# Fitting a minibinder to CheW, swap by swap

A lone tyrosine, the only one in the target chain, sits on a strand at the edge of a patch rich in valine and proline. The target is the chemotaxis protein CheW from Sphingomonas, and the binder is a helical miniprotein of 65 residues. All structures and outcomes here are computational predictions, and none has been measured by experiment.

Target sequence: MTALHLIVRIAGQQVALPAGPVDSVIRIDTISPVPCVPSHIAGLVALRSRVLTIVDCLDSLGLGRSLRTGVQCAVAVTIDGHRYGLLVDAVLDVVTIAEAPRPVDLALSPGWARAACGLVEHDGAALLLLDPAALVAGPAAA

Starting binder: NKKSKKKKKELIKLIADYIKFMSKNDFSKSEKKEAFEAILKIMVENGYITESERKFLLDLFDELI

Here is the predicted structure of the unmutated complex.
């Protein structure tokens, strides 16, 4: 019955992420770029002795590249045994949303449509529920 | 054919550049491989490489690292 969600801001928009894949919220300042990768892959970050692949969520949604200046907020997730950091504008809250997500009945740009897997209610507002795996996969996934 | 040979040369250059880049950091072999696998999975999903090319790059990584 309890389903934890992170409320984050991406592209100025409040959205929900399922908490299941989430390992932590981190702050990063230096991203080591990797050559010849899809543009939504910002690079790599060392966290202790672990490597995170950093995903530019703005880019993944098709909304342009984030500025990536100064200290960045990221949601650390594990998906299929791989570690990623999802760049977000901010992490706003951690909440329980017990109701099942309802279908998206909004016209969305292609990136949002690809990444959204439902709508959830929080504080009287409908928020898009985003699939972290879709954000990692990116806009040109075959 | 010539396009296939050109693609293979580009893939070898990719792994060489990846290894050079990763050498600037003090990661273990297993962390380098995990990160490389994650990147290759995304590249397959985005049509940058085929599954066959992914396997080729992983085999080459194991030989070089």
């Amino acid at each position: 019955m309890t389903a934890l969600h992170l409320i984050v801001r991406i592209a100025g928009q409040q959205v929900a992420l399922p908490a299941g894949p989430v390992d932590s919220v981190i702050r990063i300042d230096t991203i080591s770029p990797v050559p010849c990768v899809p543009s939504h892959i910002a690079g790599l970050v060392a966290l202790r002795s672990r490597v995170l692949t950093i995903v530019d969520c703005l880019d993944s949604l098709g909304l342009g590249r984030s500025l990536r200046t100064g200290v960045q907020c990221a949601v650390a997730v594990t998906i299929d045994g791989h570690r990623y950091g999802l760049l977000v504008d901010a992490v706003l809250d951690v909440v329980t949303i017990a109701e099942a997500p309802r279908p998206v009945d909004l016209a969305l740009s292609p990136g949002w449509a690809r990444a959204a897997c439902g709508l959830v209610e929080h504080d009287g507002a409908a928020l898009l529920l985003l699939d972290p795996a879709a954000l990692v996969a990116g806009p040109a996934a075959a | 054919n010539k396009k296939s040979k050109k693609k293979k040369k580009e893939l070898i250059k990719l792994i060489a550049d990846y290894i050079k880049f990763m050498s600037k950091n003090d990661f273990s072999k297993s962390e380098k491989k995990e990160a490389f696998e994650a990147i290759l999975k995304i590249m397959v999903e985005n049509g940058y490489i085929t599954e066959s090319e992914r396997k080729f790059l992983l085999d080459l990584f194991d030989e070089l690292i």

The binder's first helix lies along the target loop from Ser32 to Pro35. Its second runs past the target's Val51 and that tyrosine, Tyr84. Each mutant is built on and compared with the template, meaning the best design so far. Swaps always refer to the binder.

## 1. F27W and A35R

The binder's loop residue Phe27 rests on the target's Ala46 and Val51, and its Ala35, in helix 2, also touches Val51. What should F27W with A35R do to binding?

It is expected to weaken it greatly. The model finds no reliable placement for this mutant. Both swaps add bulk near the same valine, so crowding is plausible, though neither can be singled out.

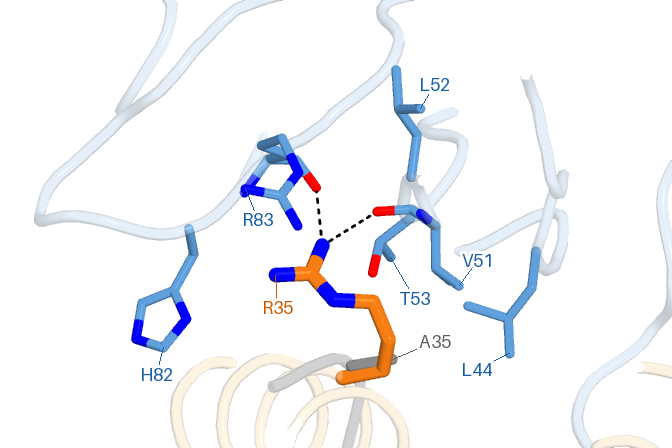
A35R near the target's Leu44, Val51 and Arg83, with the old side chain gray, the new one orange and target residues blue. The close-ups each come from a single predicted structure, whose polar contacts are dashed; the text counts only contacts that most of the models share.

## 2. E31M

The binder's Glu31, in helix 2, leans on the target's Arg50 and hydrogen-bonds to the backbone of Val51. Is binding lost with E31M?

No, it is predicted to be preserved. Methionine lies against the target's Ala46 and Val51, while the binder's Glu34 loses its hydrogen bonds to His82 and Arg83. New nonpolar contact may roughly offset the polar losses. The template stays.

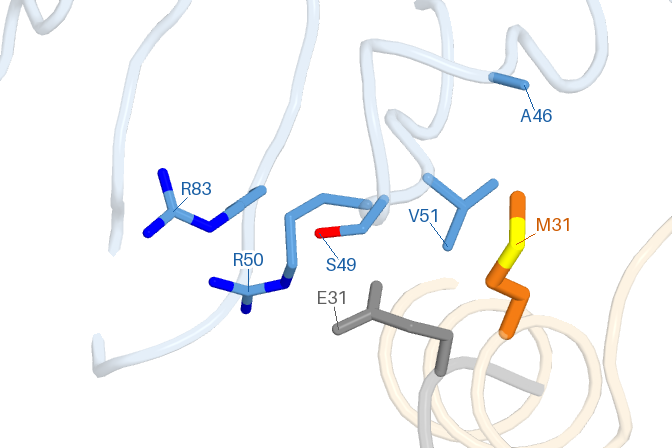
E31M beside the target's Ala46, Arg50 and Val51.

## 3. E31V and E45Y

E31V replaces that same glutamate. E45Y changes a helix 2 residue whose backbone bonds to the target's terminal Ala142. Does the pair leave affinity intact?

Yes, modeled affinity is about the same. The valine touches the target's Val51, and the tyrosine meets Ala137. Again hydrogen bonds give way to nonpolar contacts in what looks like an even trade, and neither swap is kept.

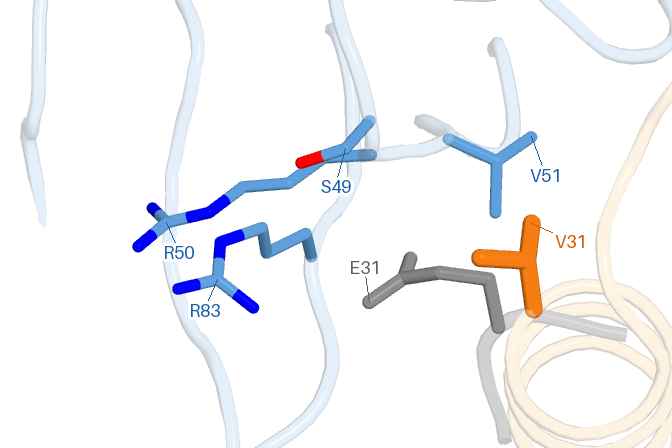
E31V with the target's Arg50, Val51 and Arg83.

## 4. L14E

The binder's Leu14, in helix 1, sits against the target's Pro35. If we introduce L14E, should we expect improvement?

No, expect a decline. The complex no longer settles into a convincing arrangement. A proline ring offers a carboxylate no hydrogen-bond donor, so leucine is probably the more suitable neighbor.

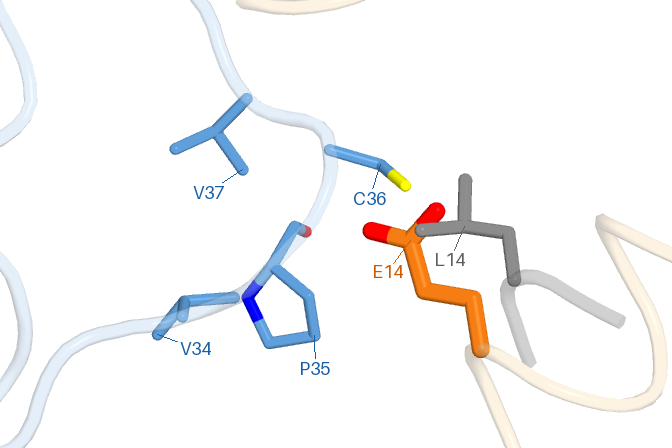
L14E by the target's Val34, Pro35 and Cys36.

## 5. K41Y

The binder's Lys41, in helix 2, forms a salt bridge with the target's Asp80. True or false: K41Y strengthens binding.

True, predicted binding improves. The tyrosine nestles against the target's Ile79, Asp80, His82 and Tyr84, and helix 1 picks up contacts along the Pro35 loop. An exposed salt bridge is often worth little because water competes for both charges, so a ring covering this surface may offer more. This mutant becomes the template.

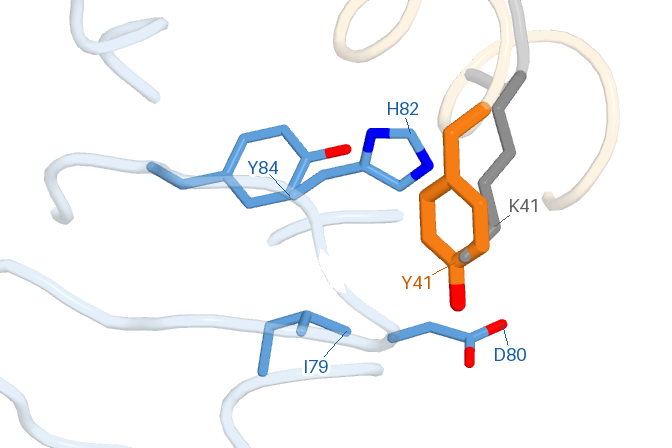
K41Y among the target's Ile79, Asp80, His82 and Tyr84.

## 6. E31M and F56Y

In the new template, the binder's Glu31 just rests on the target's Val51, while Phe56, in helix 3, makes no lasting contact with CheW. What is the expected effect of E31M with F56Y?

Binding is expected to strengthen. Methionine reaches the target's Ala46 as well as Val51, and Tyr56 stays off the interface. E31M alone was neutral earlier, so the gain could reflect the changed template, an indirect effect of Tyr56, or both. Both swaps carry forward.

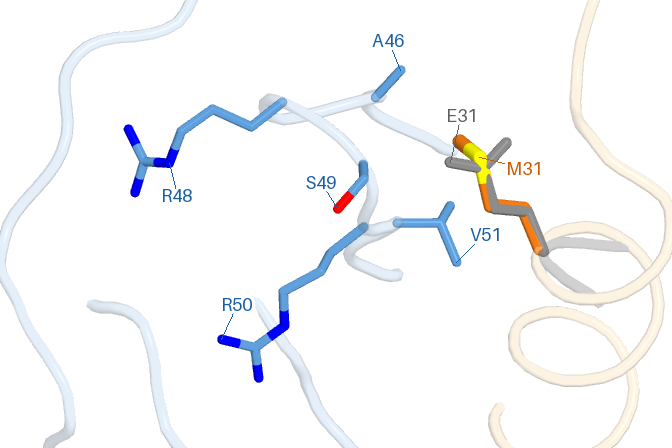
E31M next to the target's Ala46, Ser49 and Val51.

## 7. D17P and E34T

The binder's Asp17, in helix 1, lies on the target's Pro35 and Cys36. Its Glu34 touches Val51 and now pairs with Arg83. Is binding lost with D17P and E34T?

Yes, modeled binding declines. The proline only grazes Pro35, and the threonine has no consistent partner. Proline tends to disrupt helices and threonine cannot form the salt bridge, so either could be responsible.

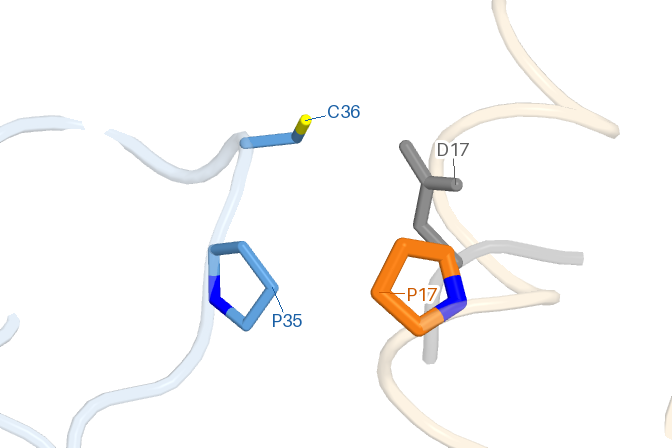
D17P opposite the target's Pro35 and Cys36.

## 8. F21Y and I42M

The binder's Phe21, in helix 1, covers the target's Ser32 through Pro35, plus Leu44. Its Ile42, in helix 2, sits against the target's Ile41, Tyr84, Val136 and Ala137. Do F21Y and I42M leave affinity intact?

No, predicted affinity drops sharply. The tyrosine hydrogen-bonds to the backbone of Ser32 and Pro33 but leaves Val34 and Leu44. The methionine gains the target's Pro38 and His40 but leaves Tyr84. The new contacts may be poor substitutes for snug hydrophobic ones, though the blame cannot be divided.

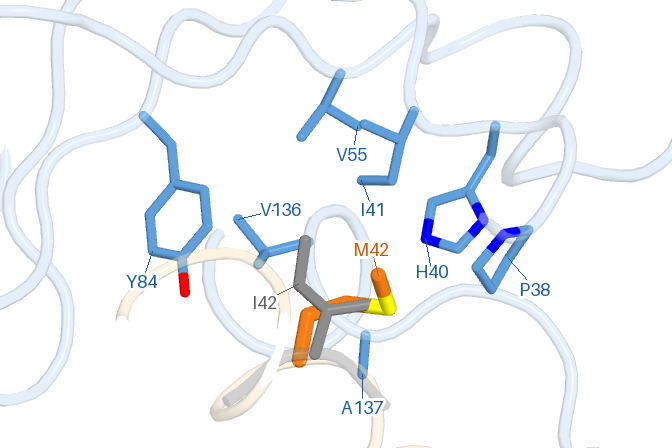
I42M amid the target's Pro38, Ile41, Tyr84 and Val136.

## 9. F27Y and N46S

The binder's Phe27 now rests on the target's Leu44 and Ala46. Its Asn46, at the end of helix 2, hydrogen-bonds to the backbone of Ala137 and Ala141. Should we expect F27Y with N46S to help?

Yes, improvement is expected. Tyrosine keeps the ring's contacts, and serine keeps only the backbone bond to Ala141. Elsewhere, the binder's Leu14 meets the target's Cys36, and its Met22 meets Leu44. Helix 1 may be better seated, but the contacts do not reveal which swap matters. Both join the template.

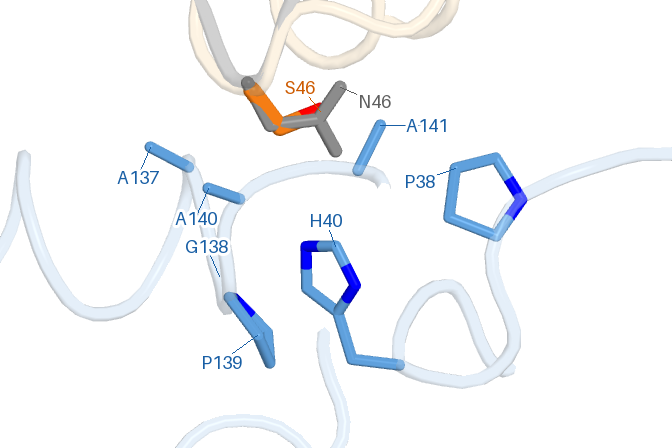
N46S near the target's Pro38, Ala137 and Ala141.

## 10. M31W and E34Q

The binder's Met31 stretches across the target's Ala46, Ser49, Arg50 and Val51, and its Glu34 touches Val51. True or false: M31W with E34Q strengthens binding.

False; binding is predicted to weaken. Tryptophan reaches the target's Arg48 but gives up Ala46, and glutamine loses steady contact. The rigid ring may fit less well than methionine, or the missing charge near the target's arginines may matter.

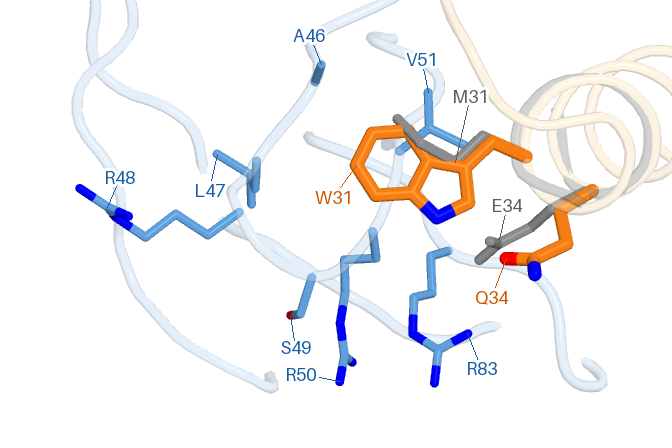
M31W and E34Q alongside the target's Ala46, Arg48, Arg50 and Val51.

## 11. L14E and D17E

The binder's Leu14 touches the target's Cys36, and its Asp17 touches both Pro35 and Cys36. What should L14E with D17E do?

The pair is expected to diminish binding. Both glutamates reach Cys36, but position 17 loses Pro35. Since L14E also fared worse alone, an added charge beside this nonpolar loop is a likely contributor.

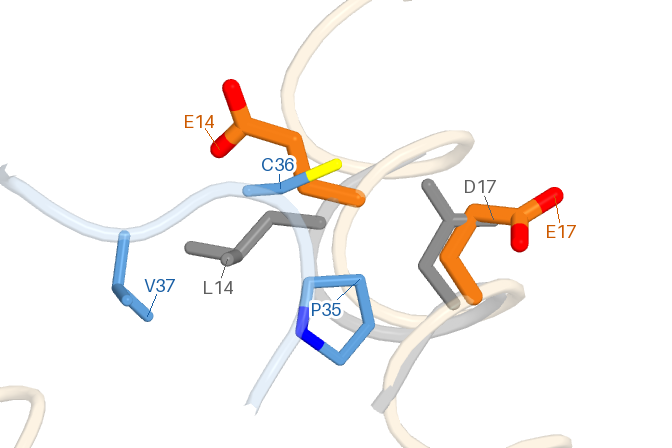
L14E and D17E facing the target's Pro35, Cys36 and Val37.

## 12. Y18Q and F21W

In helix 1, the binder's Tyr18 rests on the target's Val34, and Phe21 spans Ser32 through Pro35. Is binding lost with Y18Q and F21W?

Yes, it declines in the model. Glutamine keeps Val34 and bonds to the backbone of Cys36. Tryptophan bonds to the backbone of Pro33 and reaches Leu44, which the binder's Met22 leaves. The added hydrogen bonds may not repay the altered fit of the two rings.

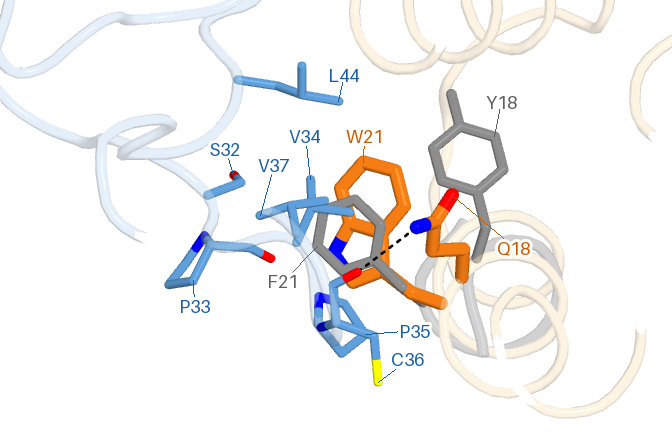
Y18Q and F21W along the target's Ser32 to Val37, with Leu44.

## 13. I15R

The binder's Ile15, in helix 1, has no regular contact with the target. Does I15R leave affinity intact?

No, computed affinity falls steeply. Arginine makes no lasting target contact either, so the interface offers no explanation. Isoleucine may help hold the binder's helices together, a job that suits a charged side chain poorly.

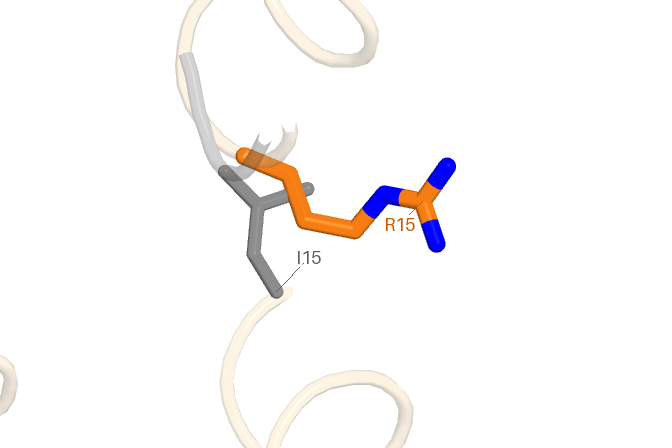
I15R, with no target residue near enough to draw.

## 14. F21W and A38S

The binder's Phe21 lies along the target's Ser32 through Pro35. Its Ala38, in helix 2, touches Tyr84 and hydrogen-bonds to it through the backbone. Would F21W with A38S be an improvement?

No, expect weaker binding. Serine keeps both interactions with Tyr84. Tryptophan again bonds to Pro33 and reaches Leu44, but loses Ser32. The visible changes point toward the larger ring, although this pair cannot clear the serine.

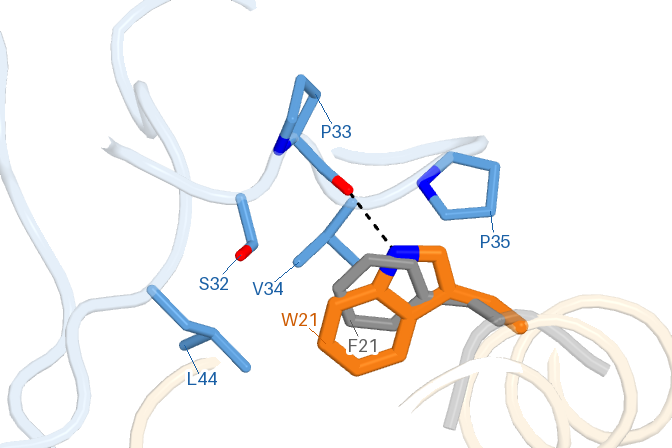
F21W over the target's Ser32, Pro33, Pro35 and Leu44.

## 15. Y41H and I42Y

The binder's Tyr41 lies against the target's Ile79, Asp80 and His82, with a hydrogen bond to Asp80. Its Ile42 meets the target's Ile41, Tyr84 and Val136. True or false: Y41H with I42Y strengthens binding.

False; predicted binding is far weaker. No dependable binding mode emerges. Histidine may cover too little surface, tyrosine may overfill the space that holds isoleucine, or both.

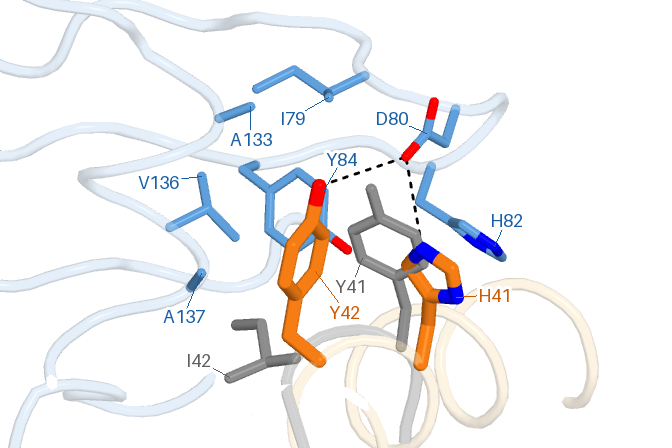
Y41H and I42Y near the target's Asp80, His82, Tyr84 and Val136.

## 16. F21W

Here the only change is to the binder's Phe21, the ring on the target's Ser32 through Pro35. What is the expected effect of F21W alone?

It is expected to reduce binding. Tryptophan gains the Pro33 backbone bond and Leu44 but leaves Ser32, and the binder's Leu14 loses the target's Cys36. This swap is thus unfavorable by itself, perhaps because its bulk shifts helix 1 against the loop.

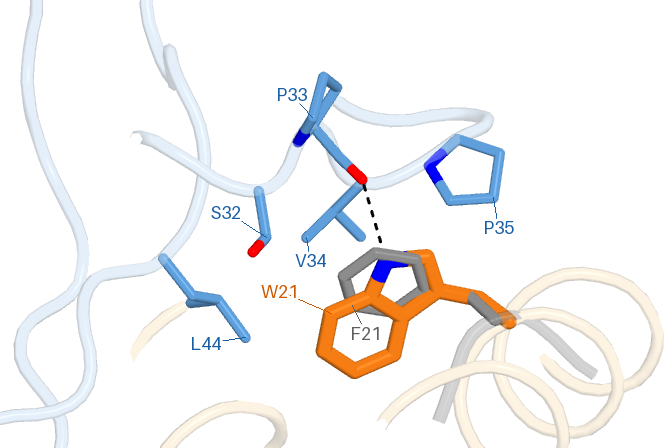
F21W with the target's Pro33, Val34, Pro35 and Leu44.

## What this target wants

The best design is mutant 9, carrying F27Y, E31M, K41Y, N46S and F56Y. It is predicted to bind far better than the start, with a confidently modeled interface.

Final binder: NKKSKKKKKELIKLIADYIKFMSKNDYSKSMKKEAFEAILYIMVESGYITESERKYLLDLFDELI

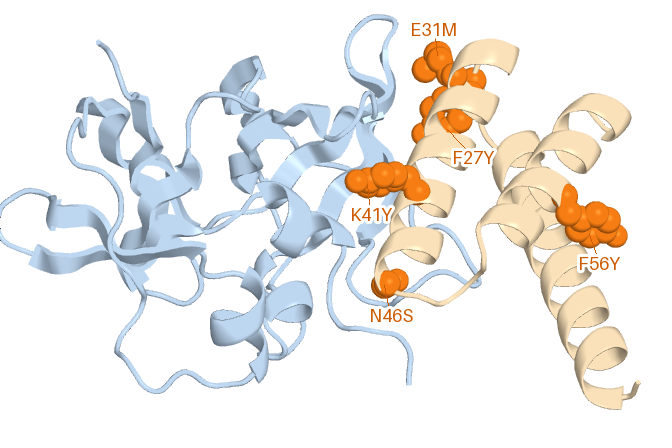
The final complex, with the target pale blue, the binder pale orange and side chains that differ from the start as orange spheres.

The predictions favor nonpolar side chains of well-matched size. On binder helix 1, that means Leu14 and Phe21 against the target's Ser32 to Cys36 loop. Binder Tyr27, Met31 and a small Ala35 cover the target surface around Leu44, Ala46 and Val51, though only Met31 was tried alone, and then with no gain.

Around the target's Tyr84, the models favor the binder's Ala38, Ile42 and Tyr41, with K41Y the only swap to bring a predicted gain by itself. Ser46 and Tyr56 are retained, but their individual value is unresolved.

The predictions argue against glutamate at binder position 14, tryptophan at 21 and arginine at 15, even though that last position lies off the interface. Evidence from paired swaps also cautions against proline in helix 1, extra bulk near the target's Val51, and replacing the binder's Glu34 or Ile42.